The target is a phosphopantetheine-binding protein from Streptomyces sp. MUSC 14, possibly a single domain of it.

Target sequence: MNWDKRFEELLREYLPFLGADVPLEDDTDLRVSGLDSLGAVELLGSLEGAYGIHFVDDVLTLDTFATPAALWQTMTRLQQKKAA

Starting antibody Fv, numbered sequentially along each chain: VH: QVQLPESGPRLVKPSETLSLTCSVSGEYVGKRGIAWTWIRQHPGKGLEWIGNIYSGGRTLYSPSLKTRLTISIDTSKNQFYLRLNSATAADTAVYYCARFQKPEGGSETTASVIDVWGQGTTVTVSS VL: DIVMTQSPLSLPVTPGEPASISCRSSQSLLESDAFTDLDWYLQKPGQSPQLLIYLISNRYSGVPDRFSGSGSGTYFTLKISRVEAEDVGVYYCMQGSLRTFTFGQGTKVEIK

In silico complex, binder last:
Amino acid sequence: MNWDKRFEELLREYLPFLGADVPLEDDTDLRVSGLDSLGAVELLGSLEGAYGIHFVDDVLTLDTFATPAALWQTMTRLQQKKAA
Amino acid sequence: QVQLPESGPRLVKPSETLSLTCSVSGEYVGKRGIAWTWIRQHPGKGLEWIGNIYSGGRTLYSPSLKTRLTISIDTSKNQFYLRLNSATAADTAVYYCARFQKPEGGSETTASVIDVWGQGTTVTVSS
Amino acid sequence: DIVMTQSPLSLPVTPGEPASISCRSSQSLLESDAFTDLDWYLQKPGQSPQLLIYLISNRYSGVPDRFSGSGSGTYFTLKISRVEAEDVGVYYCMQGSLRTFTFGQGTKVEIK
């Protein structure tokens, strides 16, 4: 998955158990890496501000916060709707 | 020691706006990793969640109240607020403000709980 | 929306005996979002609610070990191994998620 540097920097702020020298992979488990419910909501707010998008309830599914790839795909779909 | 006194008018007329303030002490209201919550309890009934506001300003509202509800935060006064428009007698309740955060002393990293509650304030909606 | 249904709604108890309260969700909490929780709260007479159990089975700090929680999916239980007079009040289960928070209707525990 080819996310930009800004996305990775924002996401890492909410992954306290992922070491700074550990690569963020497509399948990295975000919850094992330290993402909790409060962190998830704050991360959504940061992404909304940085990318000018809004996470509607329909995209907040079981898989949305599973991995960086899943979150990036959700965000990209929302960006494409905005641009269209 | 965190304290969450609620304040506002005890009597609200039907169709007017119910407005409450939670004055937070012992904690910065804008601190990351905390959400601020409103909960109410109708006379002789159980608890009803109203909504949350998170430190970054994102809100989460009960679907049944969403169209009438605004929760806001003022970091300069260290307060957060409840506004419920078009009040009816069905809004008569004890209103609590509360803190939602990771449990203190727990080892769990994914759980968040309502750990501090205000004393509650009674609001009556009546002509 | 997830509905939380408690049983019983009224539970008269004799001190020293066990008590059990159930909470059922209208849909599996395992199939909600990844951060969906089940907690238990107690509201003693004349007081604000207080946390007892979080994430199904973890006792909150200061909660006596006679309180325990269990369950999964749609069915959850709070147990008191030996009821004390100070345990009277209304017990609420609550689900919390990224979308909503929902309390059960409460179980009133009182000494008979």
């Amino acid at each position: 998955m080819n996310w930009d540097k800004r996305f990775e920097e924002l996401l890492r702020e909410y992954l306290p158990f992922l070491g700074a020298d550990v690569p963020l992979e497509d399948d990295t488990d975000l919850r094992v890496s330290g993402l909790d419910s409060l962190g998830a909501v704050e991360l959504l707010g940061s992404l909304e501000g940085a990318y000018g998008i809004h996470f509607v309830d329909d995209v907040l599914t079981l898989d949305t916060f599973a991995t960086p790839a899943a979150l990036w795909q959700t965000m990209t779909r929302l960006q494409q709707k905005k641009a269209a | 020691q965190v304290q969450l006194p609620e304040s506002g008018p005890r009597l609200v007329k039907p169709s007017e706006t119910l407005s409450l303030t939670c004055s937070v002490s012992g904690e910065y209201v804008g601190k990351r990793g905390i959400a601020w919550t409103w909960i109410r309890q109708h006379p002789g009934k159980g608890l009803e969640w109203i909504g949350n506001i998170y430190s970054g300003g994102r809100t989460l509202y009960s679907p049944s109240l969403k169209t009438r509800l605004t929760i806001s935060i003022d970091t300069s006064k260290n307060q957060f607020y409840l506004r419920l428009n078009s009040a009816t007698a069905a809004d008569t309740a004890v209103y609590y403000c509360a803190r939602f955060q990771k449990p203190e002393g727990g080892s769990e990293t994914t759980a968040s709980v309502i750990d501090v509650w205000g004393q509650g304030t009674t609001v009556t909606v009546s002509s | 929306d997830i509905v939380m249904t408690q049983s019983p709604l009224s539970l008269p108890v004799t001190p020293g005996e066990p008590a059990s309260i159930s909470c059922r969700s209208s849909q599996s909490l395992l199939e909600s979002d990844a951060f969906t929780d089940l907690d238990w709260y107690l509201q003693k007479p004349g007081q604000s609610p207080q946390l007892l159990i979080y994430l199904i089975s973890n006792r909150y700090s200061g909660v006596p070990d006679r309180f325990s929680g269990s369950g999964s999916g749609t069915y959850f239980t709070l147990k008191i191994s030996r009821v004390e007079a100070e345990d009277v009040g209304v017990y609420y289960c609550m689900q919390g998620s990224l979308r909503t928070f929902t309390f059960g209707q409460g179980t009133k525990v009182e000494i008979k």

All structures and effects below were computed rather than measured, with each comparison resting on how a model scored the predicted interface.

Step 1 was heavy-chain I34->Q + S55->T. I34 only grazed target L38 and E42, while S55 hydrogen-bonded to E42. Computed binding was essentially unchanged, and the starting design remained the running best. Q34 stayed peripheral and T55 lost the hydrogen bond. A new backbone hydrogen bond between heavy-chain T110 and target S37 may have compensated.

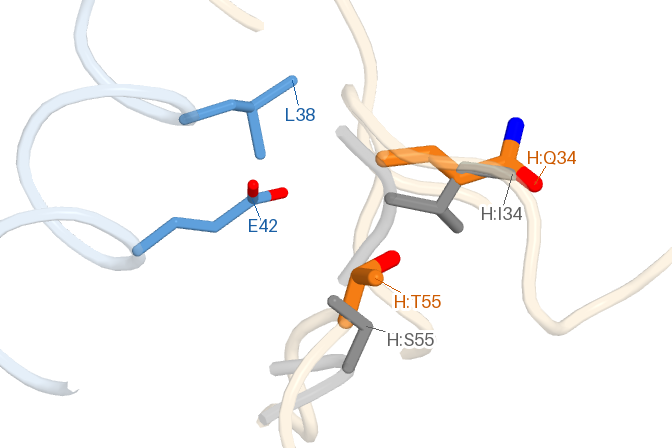
Heavy-chain I34->Q + S55->T near target L38 and E42, with old side chains in gray, new ones in orange and target residues in blue. Each close-up shows one of several predicted models, with close polar atoms joined by dashes; a bond that most other predictions lack is treated as absent in the text.

Step 2 tried heavy-chain R58->W + light-chain F35->H. R58, in CDR-H2, lay against target V41 and L44, formed a salt bridge with E48 and hydrogen-bonded to the F55 backbone. F35, in CDR-L1, contacted target R31, L35, D36, S37, A40 and F65. Predicted affinity was lower, and the pair was dropped. W58 packed against target V41, E48 and F55 without the polar bonds. H35 hydrogen-bonded to the target L35 backbone but no longer reached R31, A40 or F65, so a smaller, more polar ring may have covered this patch less well.

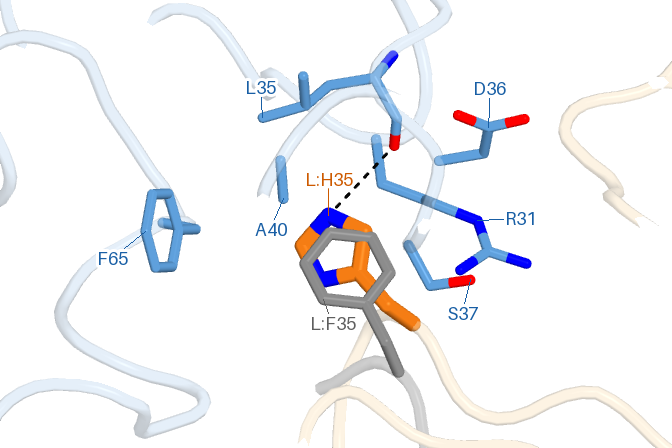
Light-chain F35->H with target R31, L35, D36, S37, A40 and F65.

Step 3 combined heavy-chain R58->Y + Q101->T, replacing the same arginine and a CDR-H3 residue that just brushed target L38. The variant was about level with the running best by the score and was not adopted. Y58 rested on target V41 and G45, and T101 remained marginal. Heavy-chain R32 and G33 lost their bonds to target E42, while Y54 gained packing there and T110 bonded to the target S37 backbone. The salt bridge from position 58 thus appeared dispensable.

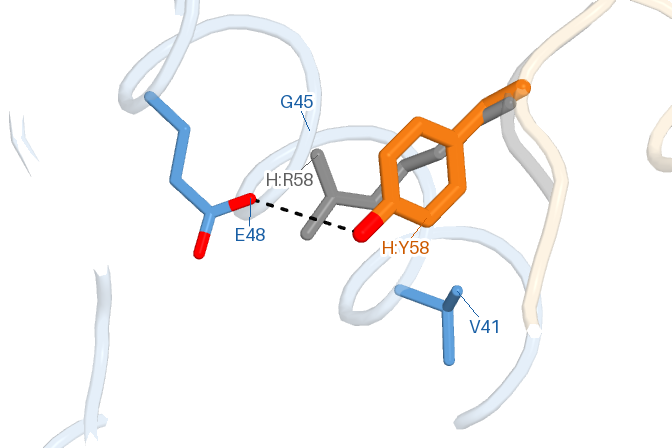
Heavy-chain R58->Y with target V41, G45 and E48, the old binder overlaid on the new pose.

In step 4, the replacements were heavy-chain F100->R + light-chain F35->I. F100 packed against target L38, and F35 covered the patch from target R31 to F65. The pair was predicted to destabilize the complex severely and was discarded. No reliable pose emerged, so contacts could not show what removing either ring had done.

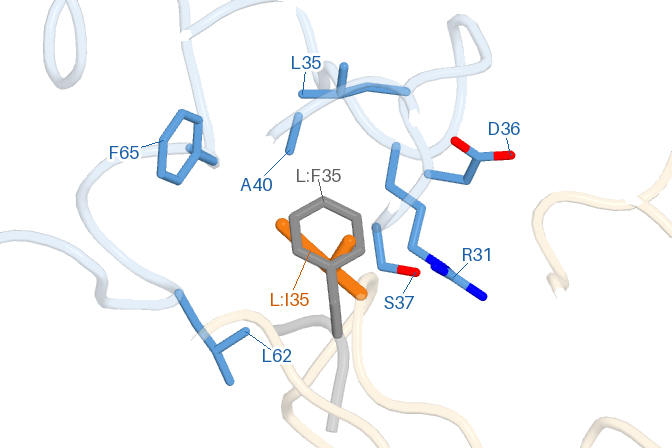
Light-chain F35->I with target R31, L35, D36, S37, A40, L62 and F65.

Step 5 introduced heavy-chain Y54->F + S112->M. Y54 leaned on target L38 and V41, while S112 hydrogen-bonded to S37 and touched L38. Computed binding went down sharply, leaving the running best in place. The binder could not be positioned with confidence. Both replacements removed a hydroxyl, and methionine may also have been too long for the serine's space.

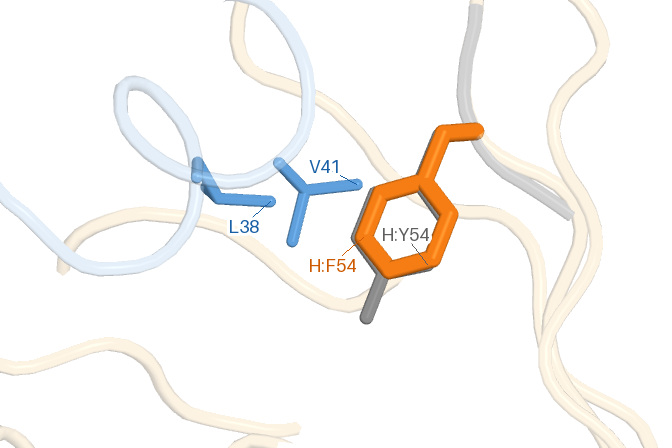
Heavy-chain Y54->F with target L38 and V41, the variant overlaid on the earlier design's pose.

Step 6 paired heavy-chain Y54->I + Q101->W, changing the ring over target L38 and V41 and the glutamine at the edge of L38. This variant was far inferior by the score and was set aside. With no trustworthy pose, losing the tyrosine and adding bulk at 101 both remained possible causes.

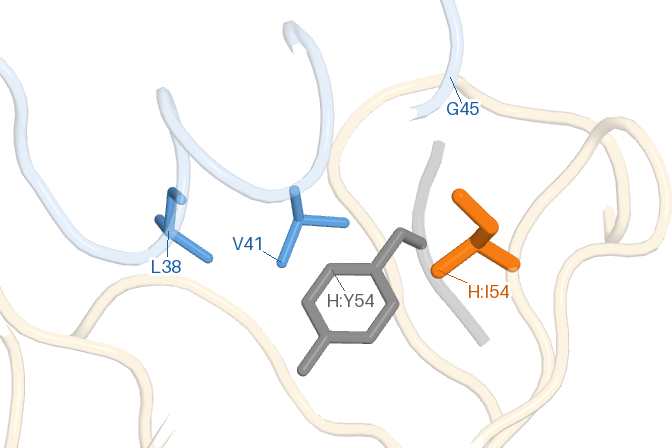
Heavy-chain Y54->I with target L38, V41 and G45.

Step 7 made heavy-chain R58->K + light-chain D33->N. R58 still held its bonds to target E48 and F55, and D33 sat loosely beside target L60, T61 and L62. Predicted affinity was higher, and this became the running best. K58 now packed against target E42 and G45, while N33 hardly touched the target. Heavy-chain Y54 and L60 gained packing on target E42 and V41 respectively, and heavy-chain G56 made a backbone hydrogen bond to E42. Heavy-chain R32 let go of target Y14 and E42. CDR-H2 seemed to settle better against the helix, although removing a charge near the target's leucines might also have helped.

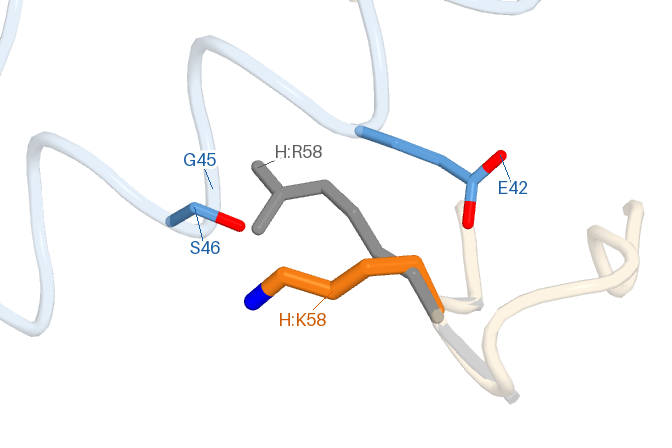
Heavy-chain R58->K with target E42, G45 and S46, the old binder overlaid on the new pose.

Step 8 applied heavy-chain F100->R + light-chain S32->T. F100 lay on target L38, and S32 shared a backbone hydrogen bond with target L62. Computed binding went up, and both replacements were carried forward. R100 only skimmed L38, and T32 kept the backbone bond. The gains appeared elsewhere: heavy-chain R32 formed a salt bridge with target E13, and light-chain L98 and R99 packed against target L60. Neither replacement could be credited alone. Since R100 was tolerated here, suspicion for step 4 shifted toward light-chain F35->I, though the background differed.

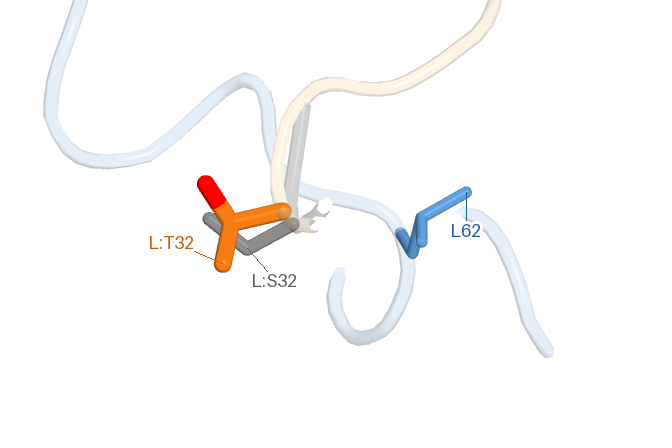
Light-chain S32->T with target L62.

Step 9 tested heavy-chain S112->T + light-chain R99->G. S112 bonded to target S37 and touched L38. By now R99, in CDR-L3, supplied the salt bridge to target E48 and the hydrogen bond to the F55 backbone, besides resting on L60. Predicted affinity was much lower, and neither replacement was kept. G99 made no lasting contact, T112 lost the S37 bond, and heavy-chain G56 and T110 lost their backbone bonds to the target. Removing the arginine's long, charged reach was a likely contributor.

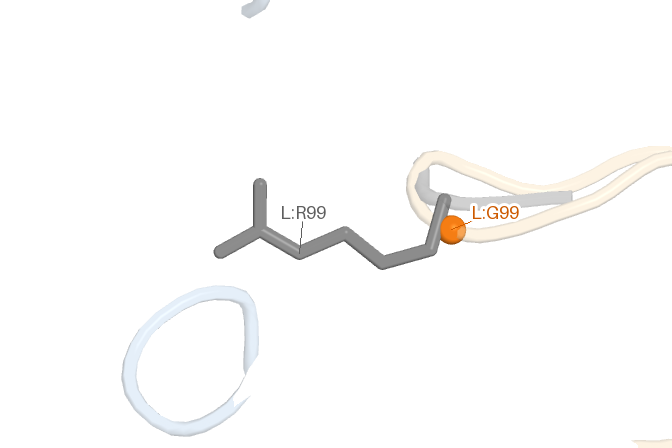
Light-chain R99->G, the old binder overlaid on the new pose, with no target residue close enough to draw.

Step 10 turned to heavy-chain L60->V + A111->L. L60 packed against target V41, and A111 lay at the fringe of target S37. The complex was predicted to be strongly destabilized, so the step 8 design stood. The shorter valine scarcely reached V41, and L111 added no real contact. Heavy-chain T110 lost its packing on target R31 and D36, suggesting that the larger neighbor disturbed CDR-H3.

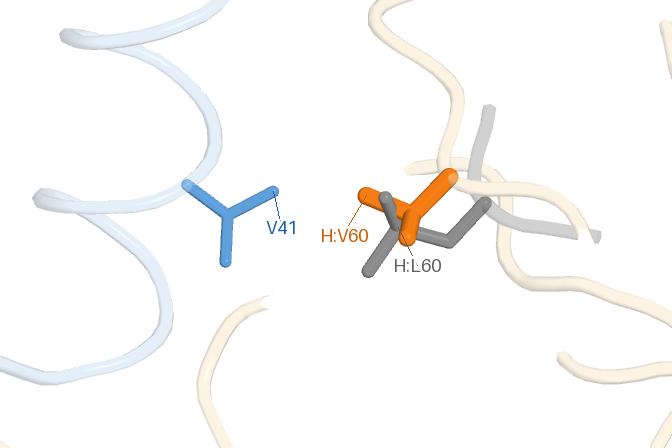
Heavy-chain L60->V with target V41.

Step 11 was light-chain E31->Y + R99->W. E31 grazed target L62, while R99 engaged target E48, F55 and L60. The result was inferior by the score and was not retained. Y31 found no stable partner. W99 packed against target L44 and L60, but light-chain A34 lost its backbone bond to L60. The indole apparently preserved some hydrophobic contact without replacing the arginine's polar bonds.

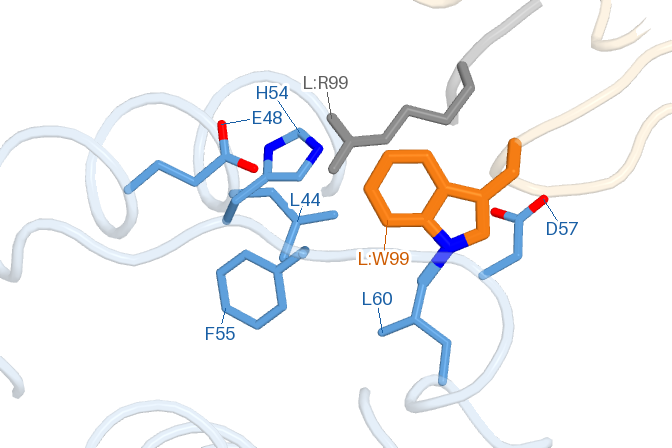
Light-chain R99->W with target L44, E48, H54, F55, D57 and L60.

Step 12 brought in light-chain L30->H + F35->N. L30 was in faint contact with target L62, and F35 spanned its patch around target A40 and F65. Computed binding fell steeply, and the variant was dropped. Neither new residue held on to the target, the pose shifted, and several CDR-H2 contacts were lost. A small amide probably could not fill the space of the phenyl ring.

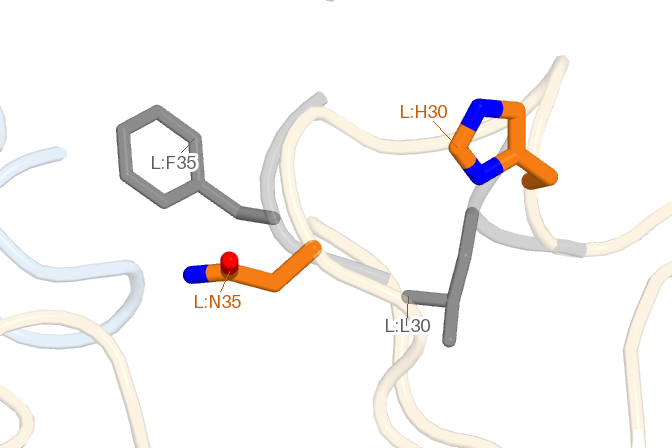
Light-chain F35->N + L30->H, the old binder overlaid on the new pose, with no target residue near enough to draw.

Step 13 joined heavy-chain A35->V + light-chain R99->M. A35 just reached target L38, and R99 bridged target E48 and the F55 backbone. Predicted affinity was far lower, so the running best did not change. V35 packed against L38 and M99 against target D57 and L60, but the bonds to E48 and F55 were gone. As with glycine and tryptophan, the missing guanidinium offered a plausible explanation, although the valine could have contributed.

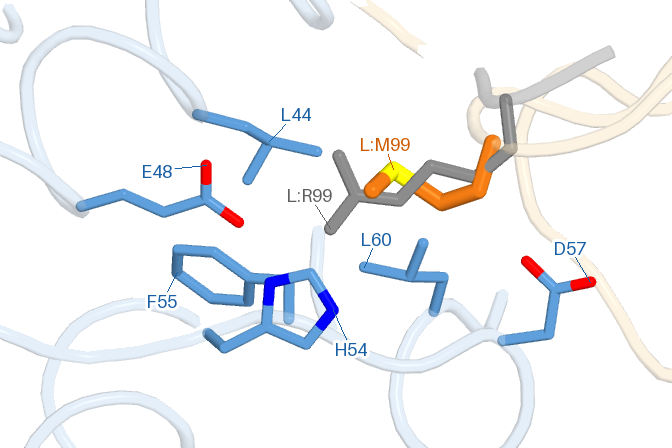
Light-chain R99->M with target L44, E48, H54, F55, D57 and L60.

Step 14 examined heavy-chain R32->L + light-chain A34->E. R32 held target E13 through a salt bridge and a bond to its backbone. A34 shared a backbone hydrogen bond with target L60 and nestled against T61 and F65. The pair was predicted to destabilize the complex greatly and was discarded. The pose was too uncertain to read. Leucine could not form the salt bridge, and glutamate may have been too large and charged for the alanine's site.

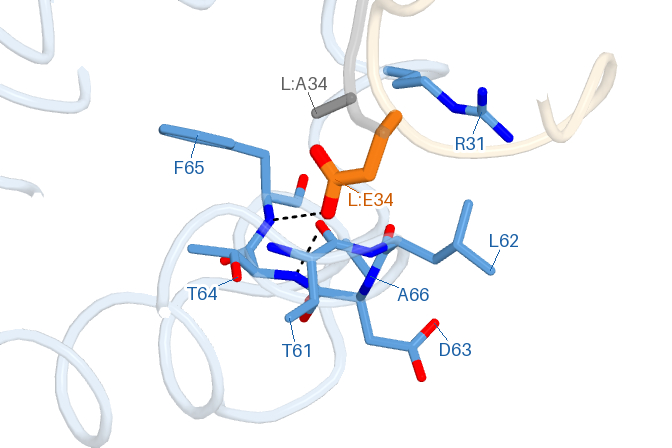
Light-chain A34->E with target R31, T61, L62, D63, T64, F65 and A66.

Step 15 used heavy-chain Y54->F + A111->G. Y54 now covered target L38, V41 and E42, while A111 barely met target S37. By the score the variant was markedly inferior, and it was not kept. F54 and G111 made the same contacts as their predecessors, so local packing did not explain the drop. Elsewhere, heavy-chain R32 lost its salt bridge to target E13, and heavy-chain G56 lost its bond to target E42. The missing hydroxyl or a more flexible CDR-H3 might have been responsible.

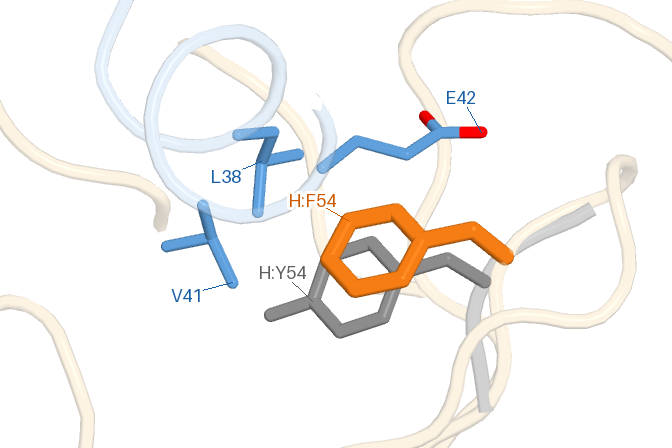
Heavy-chain Y54->F with target L38, V41 and E42.

Step 16 consisted of heavy-chain S55->E + S112->T. S55 now only brushed target E42, and S112 still contacted target S37 and L38. Computed binding went down a long way, and the pair was dropped. T112 kept both contacts, but E55 placed a negative charge close to E42, and neighboring heavy-chain G56 lost its bond to that residue. Repulsion between the carboxylates was the likeliest cause, though threonine at 112 was not cleared.

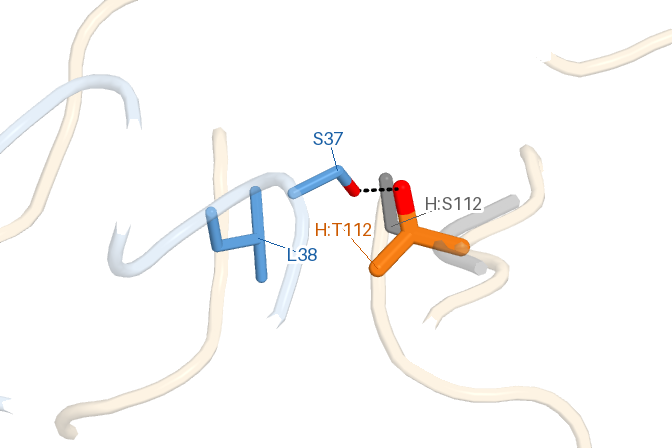
Heavy-chain S112->T with target S37 and L38.

Step 17 made light-chain E31->V + F35->D, at the residue bordering target L62 and the ring lying between target R31, D36 and F65. Predicted affinity was much lower, and the step 8 design was retained. V31 gained packing on L62, but D35 had no persistent contact. Heavy-chain S112 and light-chain A34 lost their bonds to target S37 and L60 respectively. A short carboxylate seemed poorly suited to a partly hydrophobic site that already contained target D36.

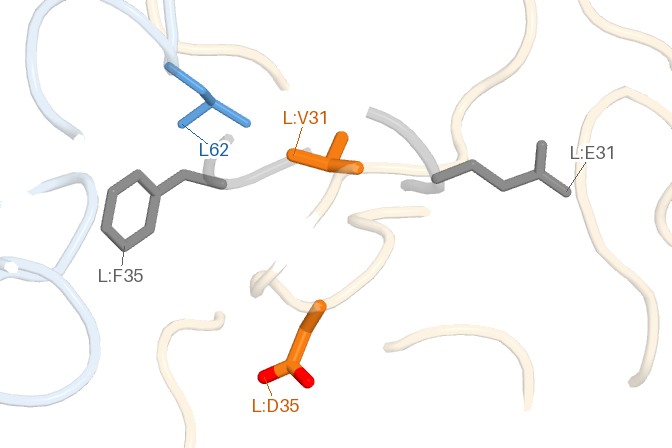
Light-chain F35->D + E31->V with target L62, the old binder overlaid on the new pose.

Step 18 was heavy-chain K58->I + T110->Y. K58 rested on target G45, while T110 packed against target R31 and D36 and hydrogen-bonded to S37 through its backbone. The pair was predicted to stabilize the complex and became the running best. I58 covered target E42 as well as G45, Y110 kept the threonine's contacts, and heavy-chain R100 packed against target L38. Isoleucine may have suited the helix surface left open by glycine, and tyrosine may have offered more surface to R31, but the two effects were not separated.

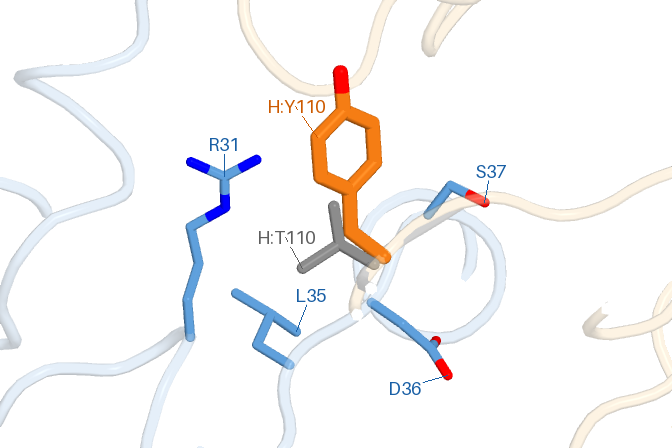
Heavy-chain T110->Y with target R31, L35, D36 and S37.

The step 18 design was the best overall, far superior to the start by the score and with a confidently predicted interface. It carried heavy-chain R58->I + F100->R + T110->Y and light-chain S32->T + D33->N.

Final sequence: VH: QVQLPESGPRLVKPSETLSLTCSVSGEYVGKRGIAWTWIRQHPGKGLEWIGNIYSGGITLYSPSLKTRLTISIDTSKNQFYLRLNSATAADTAVYYCARRQKPEGGSETYASVIDVWGQGTTVTVSS VL: DIVMTQSPLSLPVTPGEPASISCRSSQSLLETNAFTDLDWYLQKPGQSPQLLIYLISNRYSGVPDRFSGSGSGTYFTLKISRVEAEDVGVYYCMQGSLRTFTFGQGTKVEIK

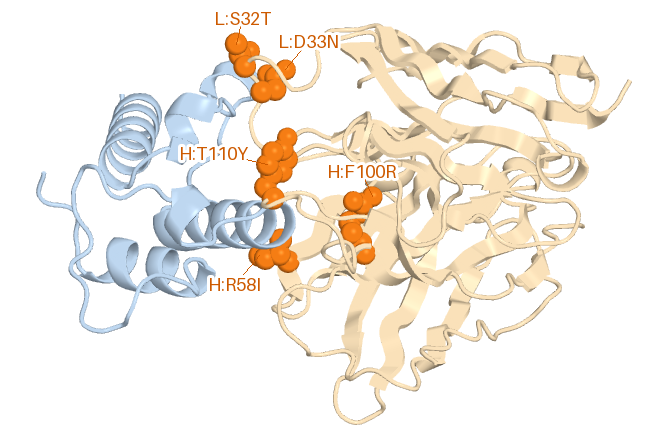
The whole final complex, with the target in pale blue, the binder in pale orange and side chains that differ from the start as orange spheres.

Because replacements came in pairs, the preferences at single positions remain inferences. The predictions favored a binder that covered the target helix from S37 to G45, using tyrosine at heavy-chain 54, isoleucine at 58 and leucine at 60, with the G56 backbone bonded to target E42. In CDR-H3 they favored serine at 112 and the backbone of 110 for bonding to target S37, and accepted tyrosine at 110 and arginine at 100. Heavy-chain R32 supplied a polar contact to target E13.

On the light chain, the predictions favored phenylalanine at 35 against the target patch of R31, L35 to S37, A40 and F65, and arginine at 99 for target E48 and the F55 backbone. T32 and a small A34 made backbone bonds to target L62 and L60, while L98 covered the hydrophobic surface nearby. Every variant that replaced light-chain F35 or R99, or heavy-chain Y54, A111 or S112, had lower predicted affinity. The predictions also argued against shortening heavy-chain L60 and against placing an acidic side chain beside target E42.